# Substitutions in an antibody Fv against a DUF2007 domain

The target was a DUF2007 domain-containing protein from an Acidimicrobiia bacterium.

Target sequence: MSDDIVEIARYFNIIEGEVACAQLRAEGINAYLKTDNAGGVHPELNFTRGARLMVLAADEERATQIVEAE

Starting Fv, with heavy (HC) and light (LC) chains each numbered sequentially: VH: EVQLVESGGGLVQPGGSLRLSCAASGFTLSSYIMHWVRQAPGKGLEWVASISTSYGATYYADSVKGRFTISADTSKNTAYLQMNSLRAEDTAVYYCARDRGDSKGNLFVLAYWGQGTLVTVSS VL: DIQMTQSPSSLSASVGDRVTITCRASQSIDRFFAWYQQKPGKAPKLLIYSANLLQSGVPSRFSGSRSGTDFTLTISSLQPEDFATYYCQQTYSDTLTFGQGTKVEIK

None of these binders was made or assayed, so all structures and binding effects are predictions.

Candidate 1. The substitutions were LC Y49→W + LC N52→F. The framework tyrosine lay against target E68 and hydrogen-bonded to it, while the CDR-L2 asparagine hydrogen-bonded to target E61. The pair was disfavored by the calculation, and the starting design remained the parent. No reliable binding mode emerged. Larger, less polar rings may have suited these helical glutamates poorly, though the two effects could not be separated.

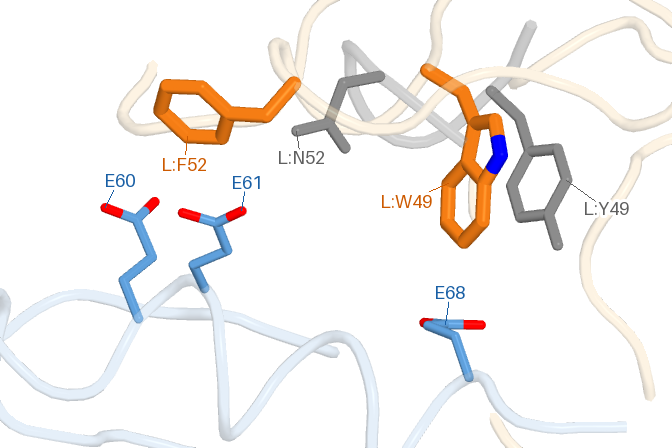
LC Y49→W + LC N52→F near target E60, E61 and E68, with old side chains in gray, new ones in orange and target residues in blue. Here and below, any dashes link polar atoms that lie close in one sampled model; the text goes by what most predictions agree on, which may be fewer bonds.

Candidate 2. In LC R31→W + LC N52→K, the CDR-L1 arginine had contacted target I8 and T64 and formed a salt bridge with E60, and the asparagine had bonded to target E61. This candidate underperformed in silico and was dropped. Its placement on the target was uncertain. Tryptophan cannot form the salt bridge, and a lysine introduced near the glutamates apparently did not compensate.

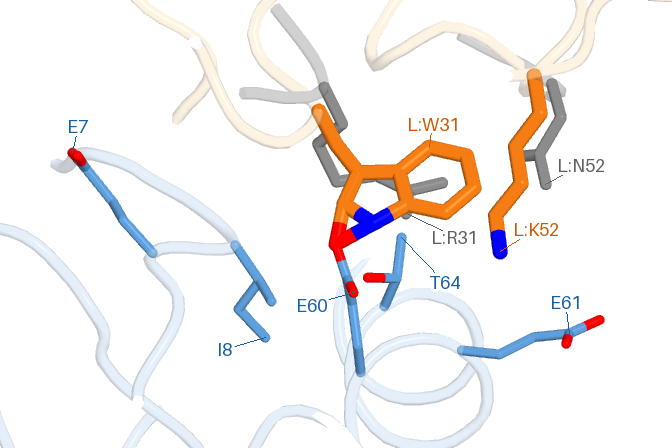
LC R31→W + LC N52→K with target E7, I8, E60, E61 and T64.

Candidate 3. LC T91→F changed a CDR-L3 threonine that had no persistent contact with the target. The calculation disfavored it, leaving the parent unchanged. The complex could not be modelled with confidence. No lost contact explained this, although a bulky ring might have disturbed the neighboring loops.

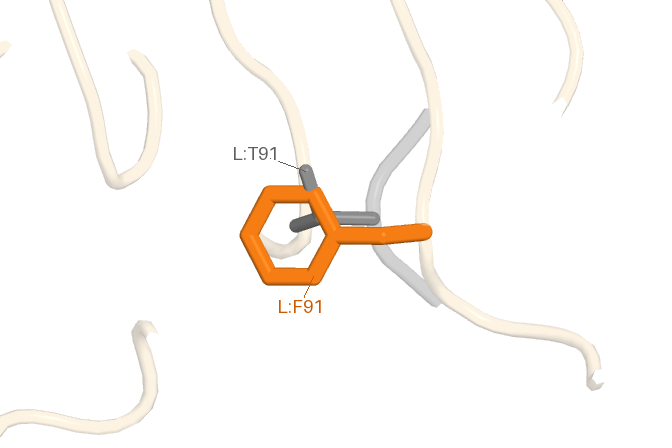
LC T91→F overlaid on the parent's pose, with no target residue near enough to be drawn.

Candidate 4. HC D102→T + HC K104→G altered two CDR-H3 residues. The aspartate rested against target Y11 and F12 and hydrogen-bonded to the backbone of F12 and N13. The lysine lay along target E68 and bonded to its backbone. The combination underperformed in silico and was not kept. The model settled on no dependable orientation. Losing the lysine's contacts while adding a flexible glycine may have loosened the loop, but neither substitution was tested alone.

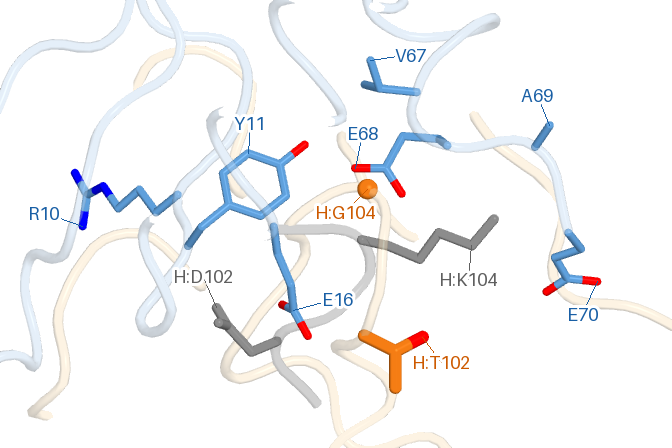
HC D102→T + HC K104→G with nearby target residues, including R10, Y11, E16 and E68.

Candidate 5. LC F32→Y added a hydroxyl to the CDR-L1 ring that covered target strand residues E7, I8 and A9. It was disfavored by the calculation, so phenylalanine stayed. The variant could not be placed reliably. The spot may have lacked either the room or a bonding partner for a polar group.

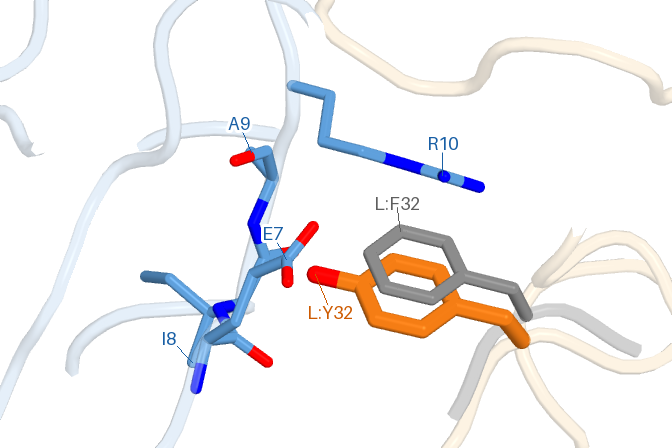
LC F32→Y beside target E7, I8, A9 and R10.

Candidate 6. HC S103→N + HC F108→Y fell within CDR-H3, where the serine only grazed target Y11 and E16 and the phenylalanine leaned on target F47. The pair outperformed in silico and became the parent. HC N103 now lay against target E16, and HC Y108 kept the F47 contact while hydrogen-bonding to that residue's backbone. Contacts also appeared between HC I33 and target F12, HC L107 and target R10, and LC R31 and target E60, although HC N106 lost its bond to target E68. Both new side chains probably helped by reaching a little farther with a polar group, but their shares were unknown.

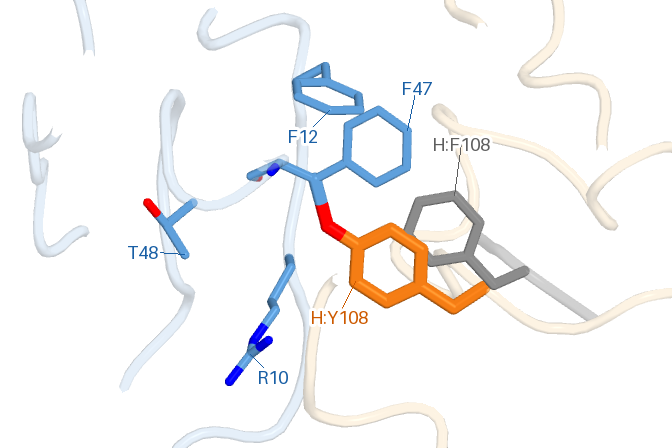
HC F108→Y with target R10, F12, F47 and T48.

Candidate 7. Next came HC K104→I + LC D94→Q. In the new parent, the lysine made only glancing contact with target Y11, V67, E68 and E70, and the CDR-L3 aspartate sat against target F47. The calculation strongly disfavored the pair, and candidate 6 stayed the parent. No trustworthy complex was obtained. These modest contacts did not account for so large a drop, though this was the second setback involving loss of a positive charge at HC 104, near target glutamates.

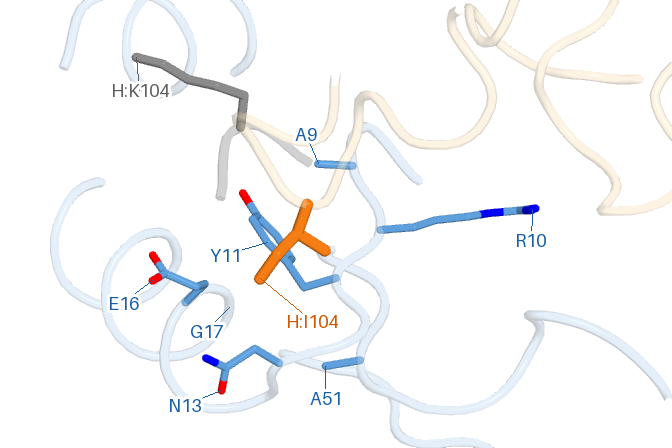
HC K104→I overlaid on the parent's pose, with target residues including R10, Y11, N13 and E16.

Candidate 8. HC D102→T + LC D30→N replaced two aspartates. The HC residue touched target F12 and bonded to the backbone of F12 and N13, while the LC residue, in CDR-L1, sat close to the like-charged target E7. This candidate outperformed in silico by a wide margin and took over as the parent. LC N30 hydrogen-bonded to target E7. HC T102 merely brushed target Y11 and E16, and HC Y55 lost its bonds to the target F12 and N13 backbone. Turning a repulsion into a hydrogen bond was the likeliest explanation, although neither substitution was isolated and both removed negative charge facing an acidic target. HC D102→T, also present in candidate 4, was evidently acceptable in this setting.

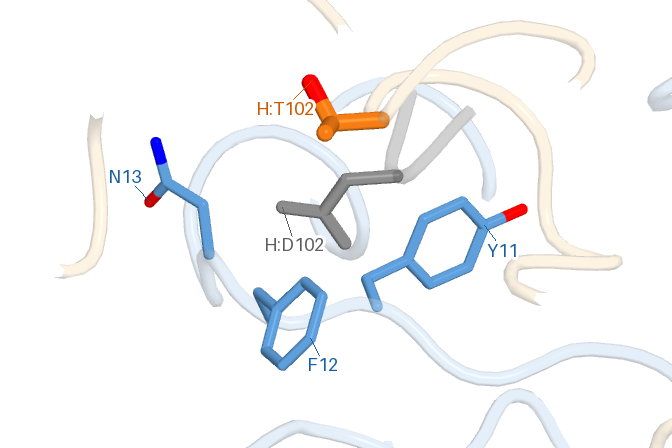
HC D102→T beside target Y11, F12 and N13.

Candidate 9. The substitutions were HC Y59→V + LC L53→P. The CDR-H2 tyrosine was in marginal contact with target F12, and the CDR-L2 leucine rested on target E68. They were disfavored by the calculation and discarded. The valine made no lasting contact, the proline only skimmed target T64 and Q65, and HC Y55 came away from target N13. HC A57 gained contact with target L45, LC R31 bonded to target T64, and LC Y49 bonded to the target E68 backbone. These gains apparently did not offset the reduced coverage, and proline may also have strained its loop.

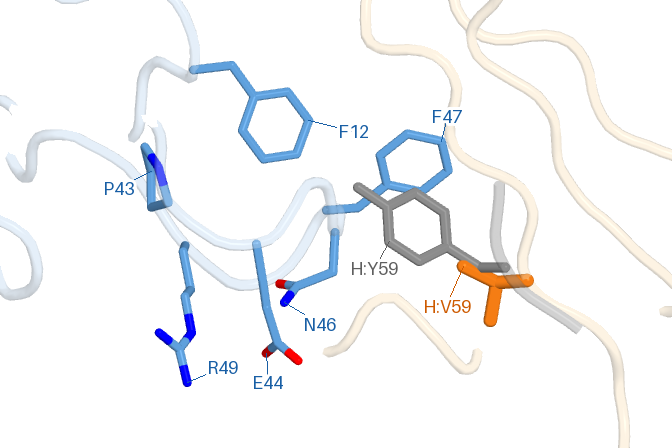
HC Y59→V with target residues including F12, N46, F47 and R49.

Candidate 10. HC T102→K put a long, positive side chain where threonine had lightly touched target Y11 and E16. It underperformed in silico, and the threonine was retained. The lysine only grazed target F12 and formed no salt bridge. Positive charge seemed to offer little without a well-placed partner, even on an acidic target.

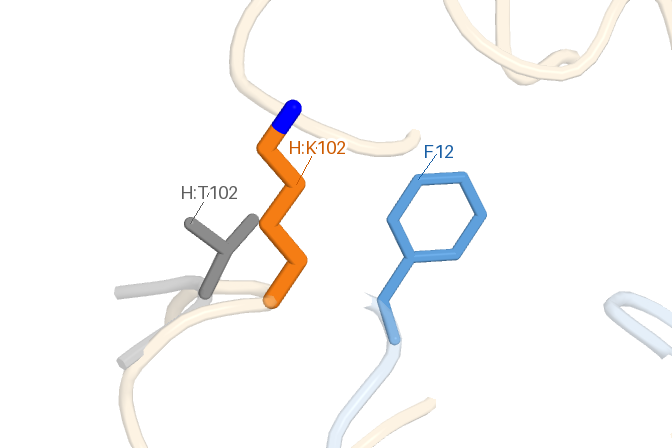
HC T102→K beside target F12.

Candidate 11. LC R31→K kept the charge of an arginine that by now contacted target I8, E60 and T64 and formed salt bridges with both E60 and E61. The substitution was heavily disfavored by the calculation and was not carried forward. The binding mode became uncertain. Charge alone was therefore insufficient, probably because arginine's broad guanidinium group can engage two carboxylates in a way that lysine's amine cannot readily match.

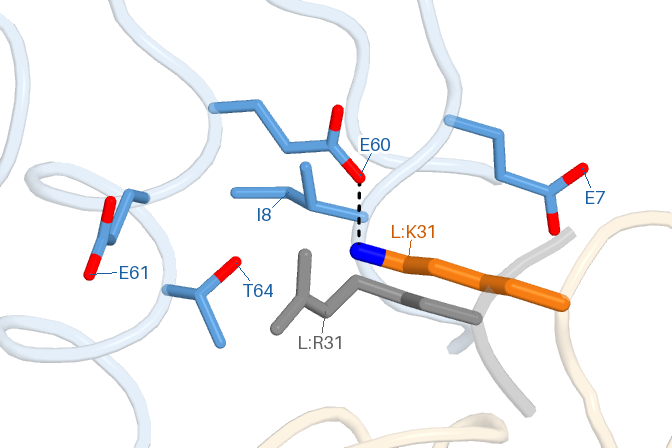
LC R31→K with target E7, I8, E60, E61 and T64.

Candidate 12. HC T102→Q + HC N106→L changed two CDR-H3 residues with faint contacts, the threonine to target Y11 and E16 and the asparagine to target E68. The pair underperformed severely in silico, and the parent stood. The glutamine settled against target F12 and the leucine against E68, while HC Y55 regained a bond to the target N13 backbone. However, LC N30 lost its bond to target E7, and LC R31 left target I8. The added HC contacts may have shifted the Fv at the expense of CDR-L1.

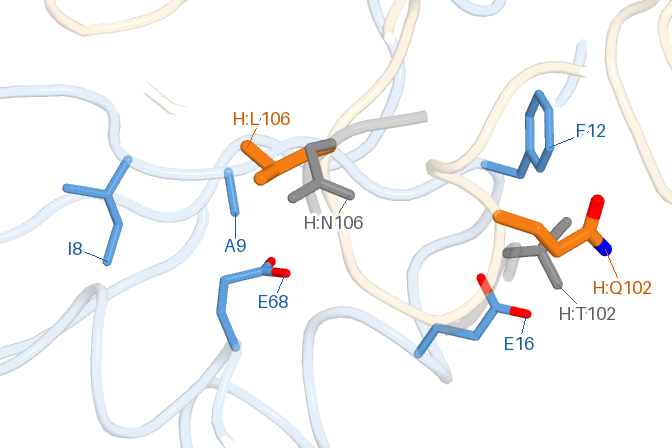
HC T102→Q + HC N106→L with target I8, A9, F12, E16 and E68.

Candidate 13. HC R100→P + LC R31→H exchanged two arginines. The first, in CDR-H3, formed salt bridges with target E68 and E70 and bonded to the E68 backbone. The second bridged target E60 and E61 and touched I8 and T64. The calculation strongly disfavored this candidate, which was set aside. The proline had no stable target contact. The histidine still reached target I8 and T64 and bonded to the I8 backbone, but made no salt bridge. LC N30 switched its bond to the backbone of target E7. Losing ion pairs at both acidic patches probably drove the decline.

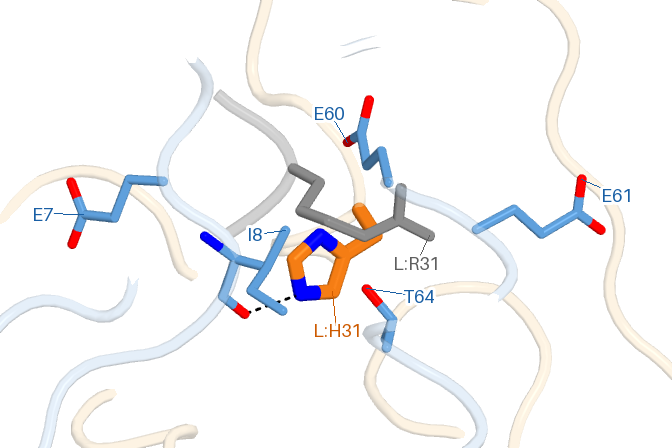
LC R31→H with target E7, I8, E60, E61 and T64.

Candidate 14. LC F32→E replaced the ring that now spanned target E7, I8, A9 and R10. It underperformed by a large margin in silico and was dropped. No convincing arrangement of the complex was found. Although target R10 was a conceivable partner, glutamate gave up the flat hydrophobic surface and brought negative charge near target E7. Together with candidate 5, this suggested a need for a nonpolar ring.

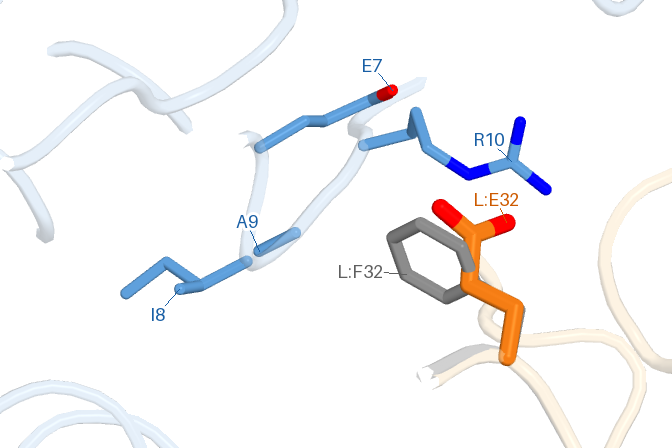
LC F32→E overlaid on the parent's pose, beside target E7, I8, A9 and R10.

Candidate 15. In HC Y59→W + LC N52→H, the tyrosine had just reached target F12 and the asparagine had hydrogen-bonded to target E61. The result was strongly disfavored by the calculation, and candidate 8 remained the parent. The model could not position the Fv confidently. All three replacements of LC N52 had been larger and had accompanied a decline, suggesting a preference for the compact amide, but each came with a second substitution.

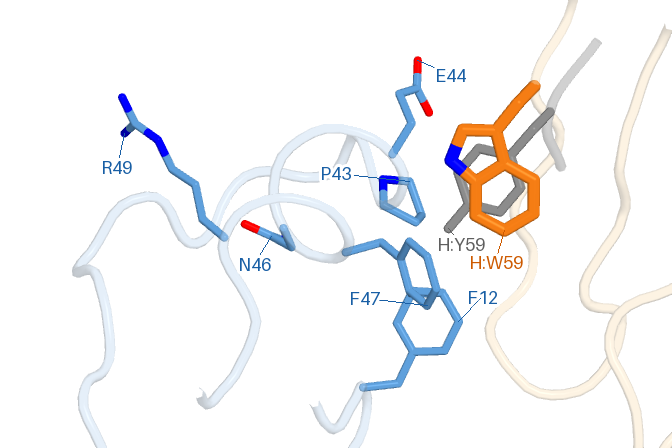
HC Y59→W with target residues including F12, N46, F47 and R49.

Candidate 16. HC L107→T shortened a CDR-H3 side chain that lay against target F12. It was favored by the calculation and became the parent. The threonine preserved that contact, neighboring HC Y108 gained contacts with target F12 and R49, and LC R31 hydrogen-bonded to target T64. The smaller residue probably let the adjacent tyrosine settle closer to the target.

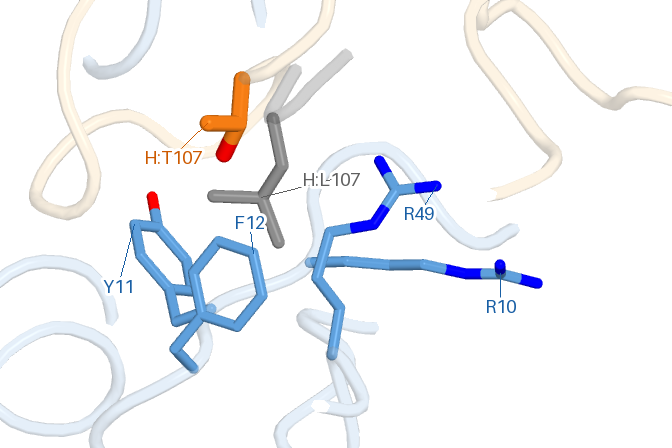
HC L107→T with target R10, Y11, F12 and R49.

Candidate 17. LC Q55→R introduced a positive charge at a CDR-L2 position with no sustained target contact. It performed about as well as the parent in silico and was not adopted. The arginine also failed to engage the target, presumably lying too far from its glutamates to matter.

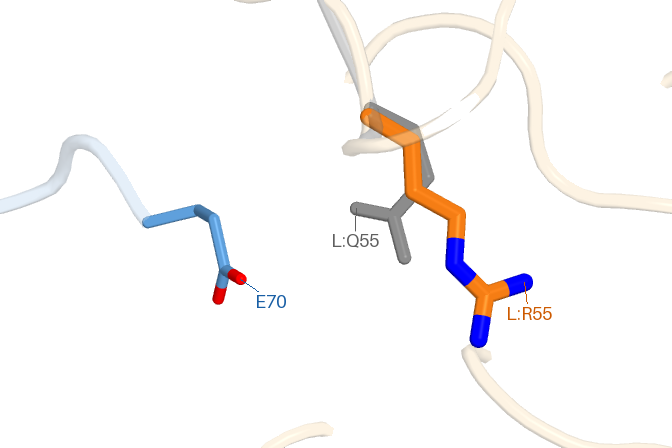
LC Q55→R with target E70.

Candidate 16 was the best design overall, carrying HC D102→T + HC S103→N + HC L107→T + HC F108→Y + LC D30→N. It far outperformed the starting design in silico, and its interface was predicted with confidence.

Final Fv: VH: EVQLVESGGGLVQPGGSLRLSCAASGFTLSSYIMHWVRQAPGKGLEWVASISTSYGATYYADSVKGRFTISADTSKNTAYLQMNSLRAEDTAVYYCARDRGTNKGNTYVLAYWGQGTLVTVSS VL: DIQMTQSPSSLSASVGDRVTITCRASQSINRFFAWYQQKPGKAPKLLIYSANLLQSGVPSRFSGSRSGTDFTLTISSLQPEDFATYYCQQTYSDTLTFGQGTKVEIK

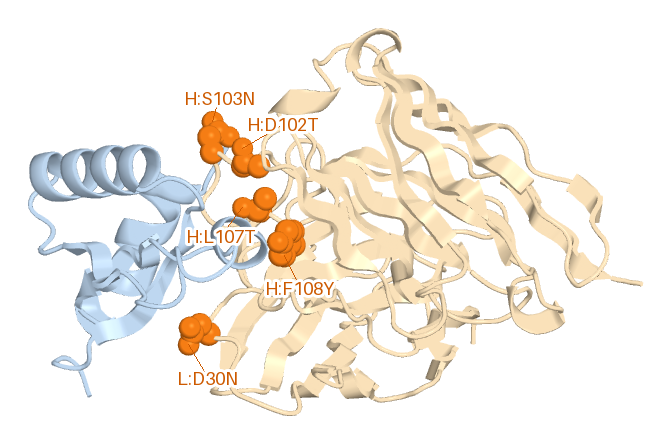
The whole final complex, with the target in pale blue, the binder in pale orange and side chains that differ from the start as orange spheres.

The predictions favored a binder that met the target's acidic patches with well-placed arginines and neutral hydrogen-bond donors. LC R31 bridged target E60 and E61, supported by LC R66 and LC N52, and even lysine was a poor replacement for it. HC R100 paired with target E68 and E70, whose backbone also bonded to LC Y49, while LC L53 covered the adjoining surface.

Along the target's E7 to R10 strand, the calculation favored the nonpolar ring of LC F32 and designs with a neutral amide at LC 30. HC G105 and LC Y92 held target R10 through hydrogen bonds. Around target F12, F47 and R49, the favored arrangement combined HC I33, HC Y55 and HC Y108 with a compact threonine at HC 107. Short polar residues at HC 102 and HC 103 sat well near target E16, though their introduction was only assessed in paired substitutions.

The predictions argued against negative charge near target E7, polar groups at LC 32, bulk at LC 91, long side chains replacing HC T102, and loss of the arginine salt bridges. Added positive charge without a partner brought no predicted benefit, and neither did extra contacts that came at the cost of CDR-L1's modelled hold on the target.